# Designing a nanobody against programmed cell death protein 6

The target was programmed cell death protein 6.

Target sequence: MAYHTGSPYRGQPQQQPAPDQVERRLSLLNNNDYLLSVGTWTPFNPVTVRSIISMFDRENKGGVNFNEFAGVWKYITDWQNIFRTYDRDNSGFIDKNELKQALTGFGYRLSDQFYNTLIEKFDRQRKGQVAFDDFIQCCIVLQRLTDVFRRYDTDQDGWIQVSYEQYLSMVFNVV

Starting nanobody, numbered sequentially along its chain: DVQLVESGGGLVQPGGSLRLSCAASESNFGPFRYAWYRQGPGEQRELVAVIDPVDSTEYADSVKGRFTISRDNAKNMVYLLMSNLRPEDTAVYYCNRGGLGPWGQGTQVTVSS

All structures and effects described here came from computer predictions rather than measurements.

## The CDR2 edge and the CDR3 loop

The first design carried E58->S in CDR2. The binder's glutamate had formed a salt bridge with target R151 while sitting near the like charge of target D147. The mutation was predicted to leave the binder about as potent as the template, meaning the best design so far, which here was the starting sequence. Serine made no lasting contact, so losing an attraction and a repulsion together may have evened out.

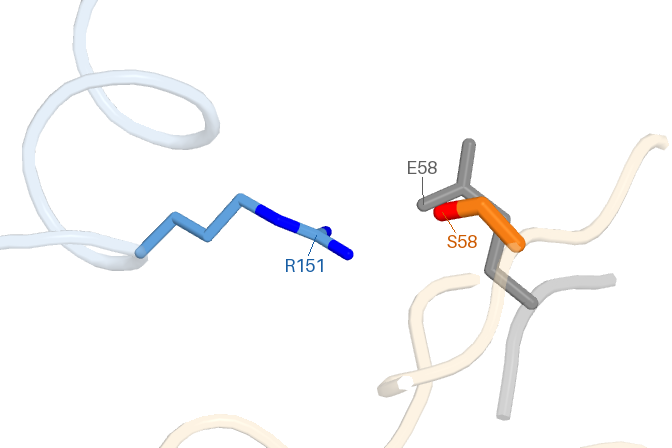
E58->S beside target R151, with the old side chain in gray, the new one in orange and the target residue in blue. Throughout, dashed lines are the polar contacts of just the one model drawn; some don't hold up in repeat predictions, and the text doesn't count them.

Next came P53->I and S56->P, also in CDR2. Binder P53 had rested against target Y75, and S56 had grazed target R58. Predicted target engagement was comparable to the template's. The isoleucine reached target F56 as well as Y75, and binder D55 paired with target R58, but binder V54 lost target M55. The contacts seemed to have shifted without a net gain, and neither mutation was kept.

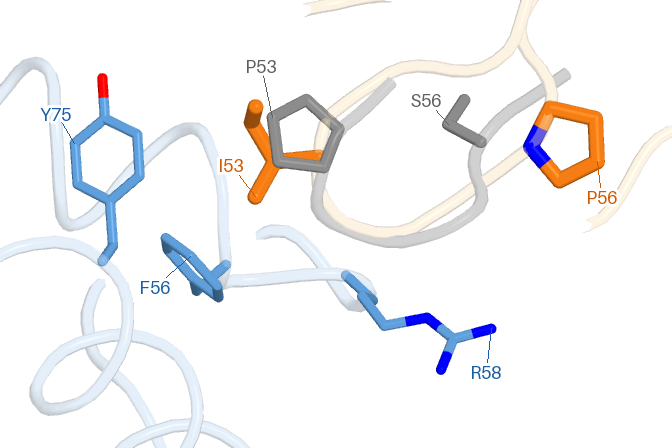
P53->I and S56->P with target F56, R58 and Y75.

Another design combined S56->W with L100->P and G101->D in CDR3. Binder L100 had packed against target G107, Y108 and T146, while S56 and G101 had only brushed target R58 and G107, respectively. In this binder, the combination reduced predicted binding. The tryptophan lay against target R58, and both new CDR3 residues made backbone hydrogen bonds to target R150. However, position 100 lost target T146 and binder F32 lost target I82, so the forfeited packing may have outweighed the new bonds.

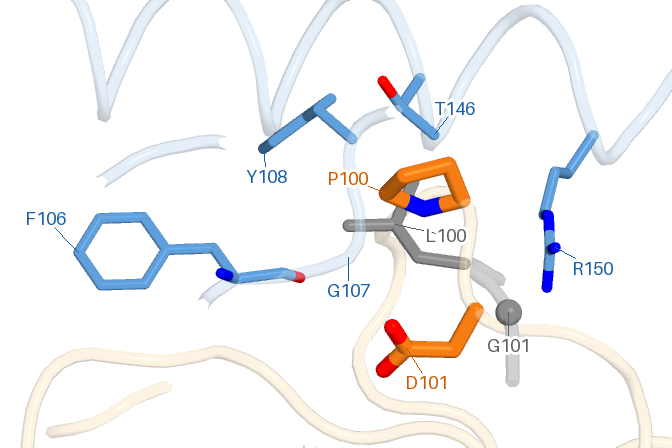
L100->P and G101->D with target F106, G107, Y108, T146 and R150.

## CDR1 and the neighboring CDR2 contacts

F32->Y was paired with S56->E. In CDR1, binder F32 had nestled against target W79, I82 and F106, while S56 had just reached target R58. For binding to the target, the pair was predicted to be detrimental. Tyrosine kept the two aromatic partners but lost I82, the glutamate found no steady partner, and binder R33 lost its backbone hydrogen bond to target Q143. A hydroxyl may suit this hydrophobic patch poorly, although it was not tested alone.

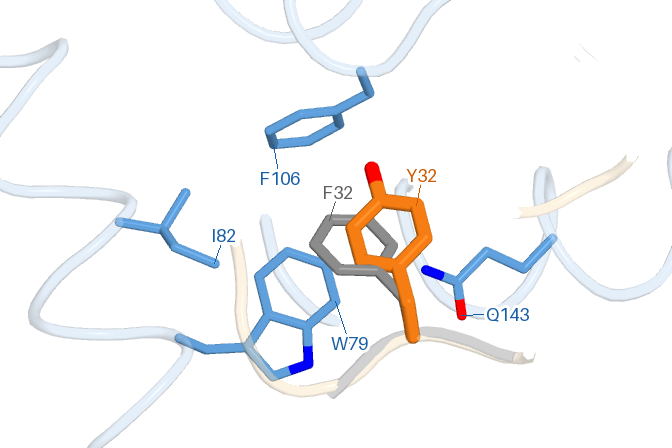
F32->Y with target W79, I82, F106 and Q143.

V54->D changed a CDR2 valine that had touched target M55 and F56 and hydrogen-bonded through its backbone to target R58. Compared with the template, it produced roughly equivalent computed binding and was not adopted. Aspartate lost M55 but kept the other two contacts. A backbone bond needs no particular side chain, which may partly explain the tolerance.

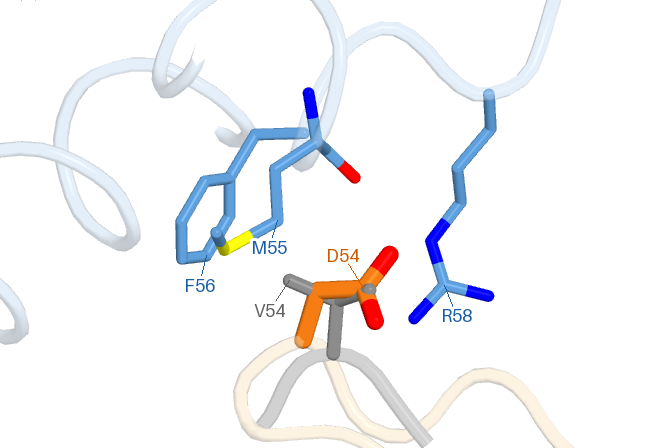
V54->D with target M55, F56 and R58.

P31->L and F32->L altered adjacent CDR1 residues. The proline had lain against target Y75, D78 and W79, and the phenylalanine against target W79, I82 and F106. The two leucines were predicted to make the binder less potent than the template. Binder L31 retained the proline's partners, but L32 lost those of the ring and merely skimmed target Q143. That suggested leucine could not fill the ring's place, though either mutation could have contributed.

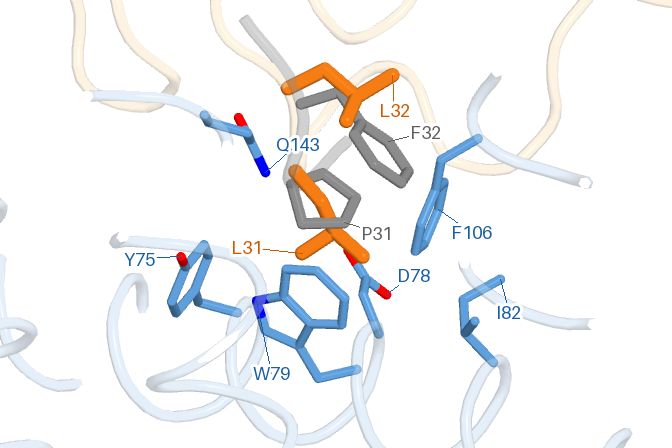
P31->L and F32->L with target Y75, D78, W79, I82, F106 and Q143.

N28->F, R33->S and S56->E came together. Binder N28 had touched target I82, and S56 had grazed target R58. Binder R33 had made a backbone hydrogen bond to target Q143 and a salt bridge with target D147, while lying near the positive charge of target R151. Predicted engagement improved, and this design became the template.

The new F28 covered target I82 and T85, and E56 formed a salt bridge with target R58, which it had not done alongside F32->Y. Binder S33 gave up the arginine's bonds along with its charge conflict. Broader hydrophobic packing and better charge matching could both have helped, but no single mutation could be credited.

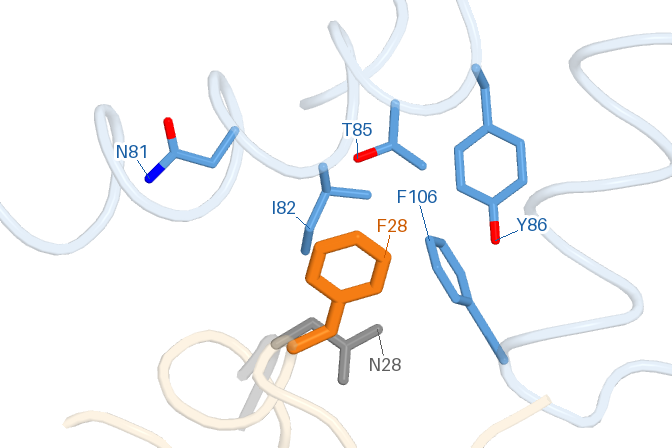
N28->F with target N81, I82, T85, Y86 and F106.

On that template, F28->S and P31->E replaced a phenylalanine touching target I82 and T85 and a proline touching target Y75, D78, W79 and I82. The pair sharply reduced predicted binding. The nanobody could not be placed reliably, so no new contacts could be read. Putting polar groups in place of two nonpolar rings plausibly undermined packing on a largely hydrophobic surface.

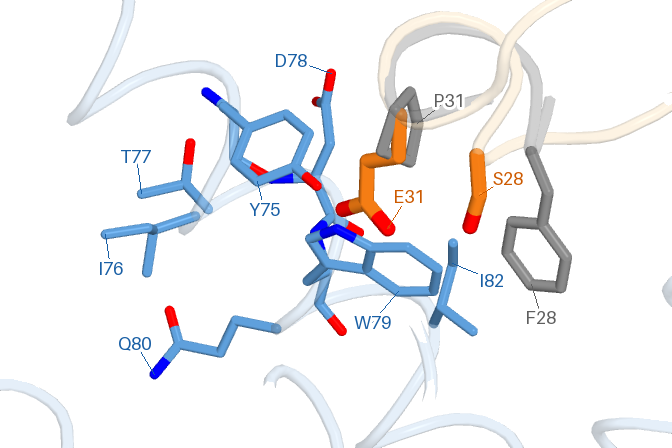
P31->E and F28->S, laid onto the template's pose, with target residues including Y75, D78, W79 and I82.

P31->G changed only the proline, with its contacts to target Y75, D78, W79 and I82. For predicted binding, it was strongly detrimental. Glycine made a backbone hydrogen bond to target Q143 but supplied none of that packing. Binder F32 also lost target I82, and binder E56 lost its salt bridge. The proline probably provided both a snug surface and a backbone restraint that positioned the loop.

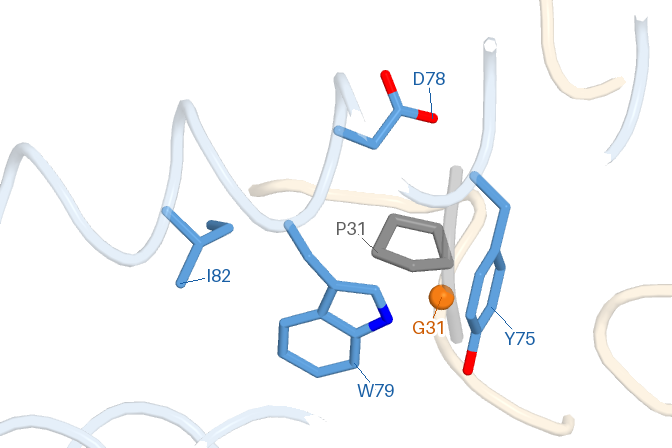
P31->G with target Y75, D78, W79 and I82.

## Where CDR1 and CDR3 met the target

F32->G, E56->R and G98->L spanned all three binder loops. F32 had packed against target W79, I82 and F106, E56 had paired with target R58, and G98 had lightly touched target T146 and R150. Together they produced looser modelled binding than the template. The leucine met target D147 and the arginine hydrogen-bonded to the backbone of target M55, but the salt bridge and the ring's packing were gone. The additions apparently did not make up for those losses.

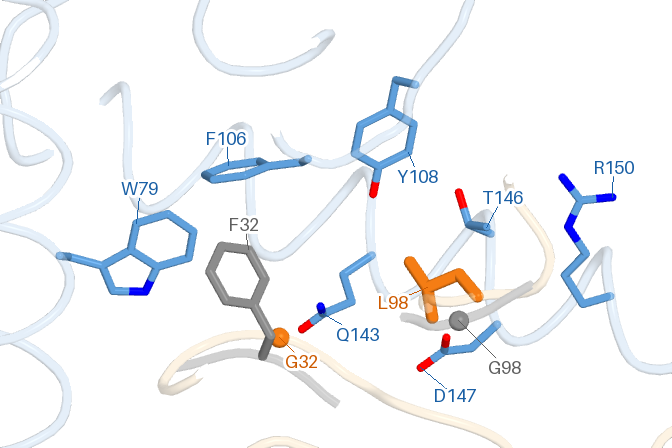
F32->G and G98->L with target residues including W79, F106, T146, D147 and R150.

S33->Y in CDR1 and P102->Q in CDR3 replaced residues that had made only glancing contact with target Q143 and R109, respectively. They were predicted to render the binder more potent, and both were carried forward.

Binder Y33 packed against target Q143 and D147 and restored the backbone hydrogen bond to Q143, while binder Q102 hydrogen-bonded to target R109. Elsewhere, binder R97 gained a bond to the backbone of target G105, although L100 left target G107 and Y108. Tyrosine may have supplied useful surface without the original arginine's charge conflict, but its contribution was not separated from the glutamine's.

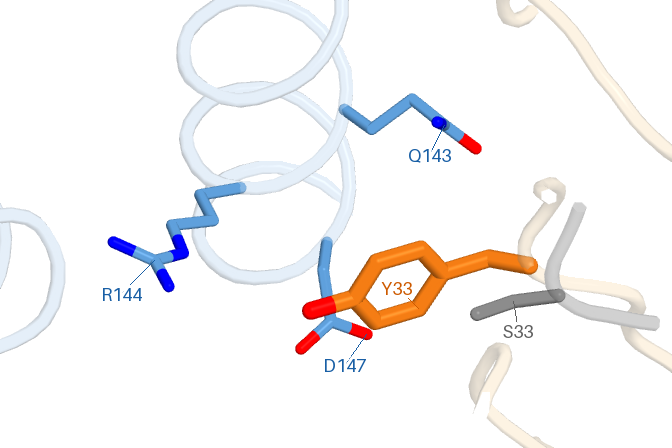
S33->Y with target Q143, R144 and D147.

G99->F added a side chain to a CDR3 position whose contact had been a backbone-to-backbone hydrogen bond with target G107. Predicted engagement improved over the template, and the mutation was kept.

Binder F99 preserved that bond, added another to the backbone of target R109, and packed against target Y108, T146, F149, R150, D153 and Q156. Some nearby contacts were lost, but framework L47 now met target T154 and binder N96 bonded to target Q156. The ring probably filled space that glycine had left empty, gaining aromatic neighbors without sacrificing its backbone pairing.

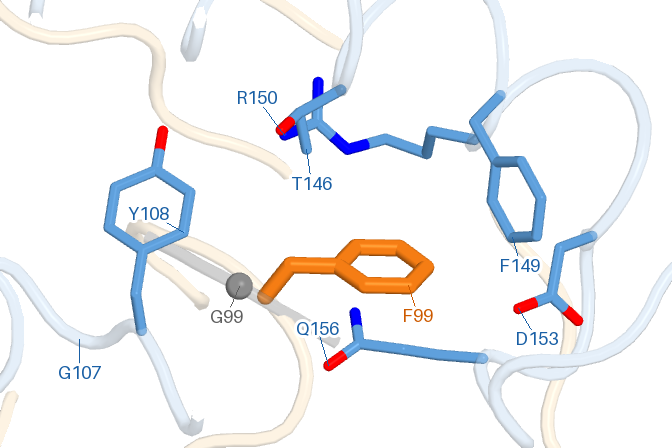
G99->F with target G107, Y108, T146, F149, R150, D153 and Q156.

F28->W, Y33->W and G101->A enlarged three binder residues. In this template, F28 had touched target N81, I82 and T85, Y33 had lain against target Q143 and D147, and G101 had paired backbones with target G107. The trio greatly reduced predicted binding.

Binder W28 shifted to target I82, Y86 and F106, while W33 kept the tyrosine's contacts. A101 touched target G107 and R109 but lost the glycine's hydrogen bond, and binder F99 lost its bond to target R109. Disturbed CDR3 backbone pairing was one plausible cause, though the bulkier tryptophans could also have mattered.

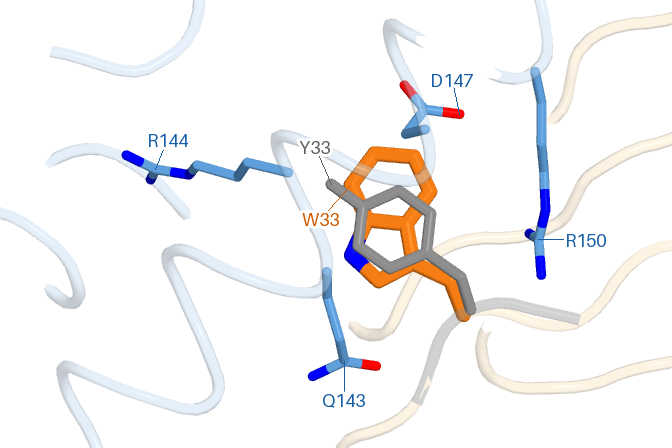
Y33->W with target Q143, R144, D147 and R150.

## The margins of the interface

D55->N removed the charge from a CDR2 residue that had no consistent target contact in the template. For binding, it was predicted to be neutral, and the template stayed as it was. Asparagine found no partner either, so the charge there seemed to matter little.

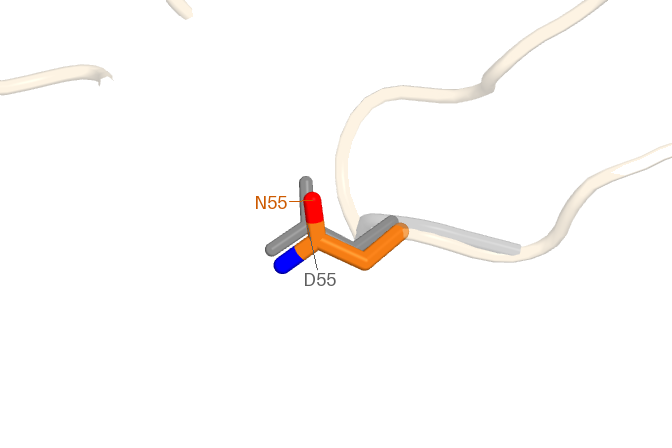
D55->N, with no target residue near enough to be drawn.

A35->H changed a small CDR1 residue that had just brushed target R150. It produced looser computed binding than the template. Histidine packed against R150, and binder Y37 and G98 gained hydrogen bonds to the same arginine. However, binder L47 lost its hold on target T154, and N96 lost its bond to target Q156. The larger side chain may have rearranged this area at the expense of more useful contacts.

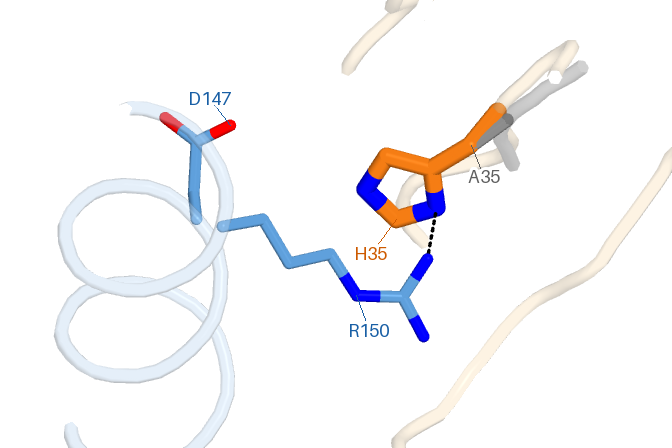
A35->H with target D147 and R150.

## The patch around target W79

P31->Y put an aromatic ring where the binder's proline had packed against target Y75, D78, W79 and I82 and made a backbone hydrogen bond to target Q143. It was predicted to render the binder far less potent than the template. No trustworthy bound arrangement emerged, so contacts could not explain the drop. Taken with the glycine result, it suggested that the site favored proline's compact, constrained shape over either flexibility or bulk.

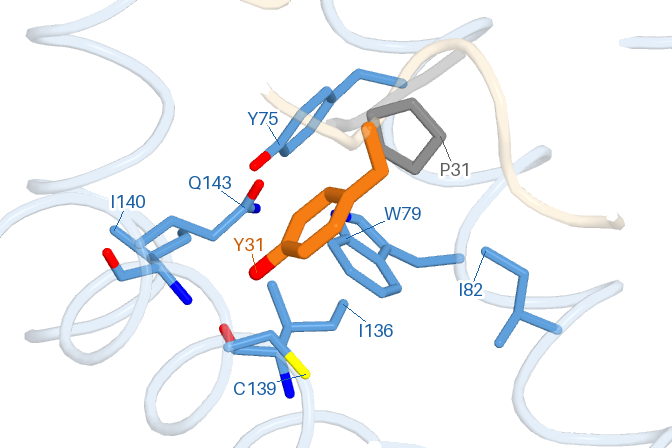
P31->Y, laid onto the template's pose, with target Y75, W79, I82, I136, C139, I140 and Q143.

F32->A trimmed away the binder ring that had rested on target W79, I82 and F106. Predicted engagement fell far below the template's, and the nanobody's position on the target became uncertain. This mutation isolated what the earlier combinations had suggested: the phenylalanine was probably a hydrophobic anchor that a methyl group could not replace.

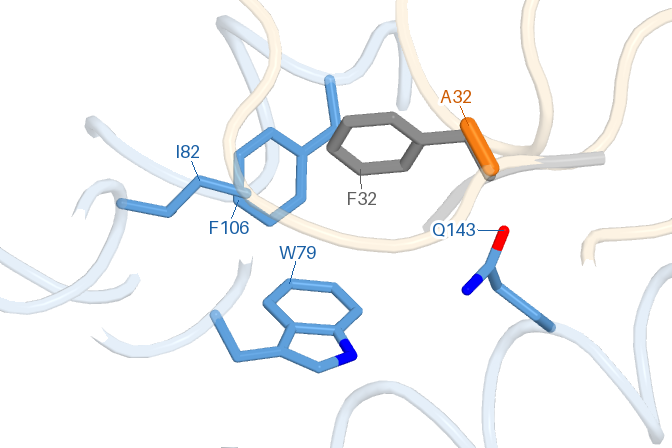
F32->A, laid onto the template's pose, with target W79, I82, F106 and Q143.

## The whole interface

The best design was the template established by G99->F. It carried N28->F, R33->Y (by way of serine), S56->E, G99->F and P102->Q. Its interface was modelled with confidence, and its predicted binding was far better than the starting nanobody's.

Final sequence: DVQLVESGGGLVQPGGSLRLSCAASESFFGPFYYAWYRQGPGEQRELVAVIDPVDETEYADSVKGRFTISRDNAKNMVYLLMSNLRPEDTAVYYCNRGFLGQWGQGTQVTVSS

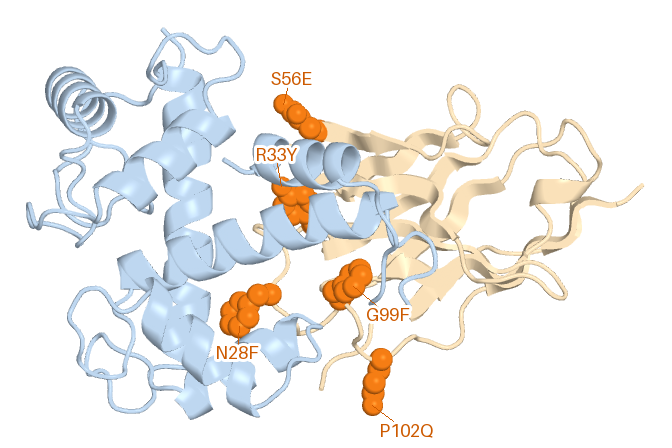
The final complex, with the target in pale blue, the binder in pale orange and the side chains that differ from the start as orange spheres.

The predictions favored a binder with two anchors. One was in CDR1, with a compact proline at 31 and a phenylalanine at 32 against target Y75, W79, I82 and F106. The other was a phenylalanine at CDR3 position 99, among target Y108, T146, F149 and R150, with binder F99 and G101 pairing backbones with the target loop around G107. Supporting residues, each introduced in combination, were a phenylalanine at 28 on target I82 and T85, a tyrosine at 33 on target Q143 and D147, and a glutamate at 56 facing target R58.

The mutations tried at binder positions 53, 54, 55 and 58 made little predicted difference. The predictions argued against replacing binder P31 or F32, putting histidine at 35, or enlarging 28, 33 and 101 together. Several designs gained hydrogen bonds and still fared worse, so any new contact had to be weighed against the packing and backbone pairing it displaced.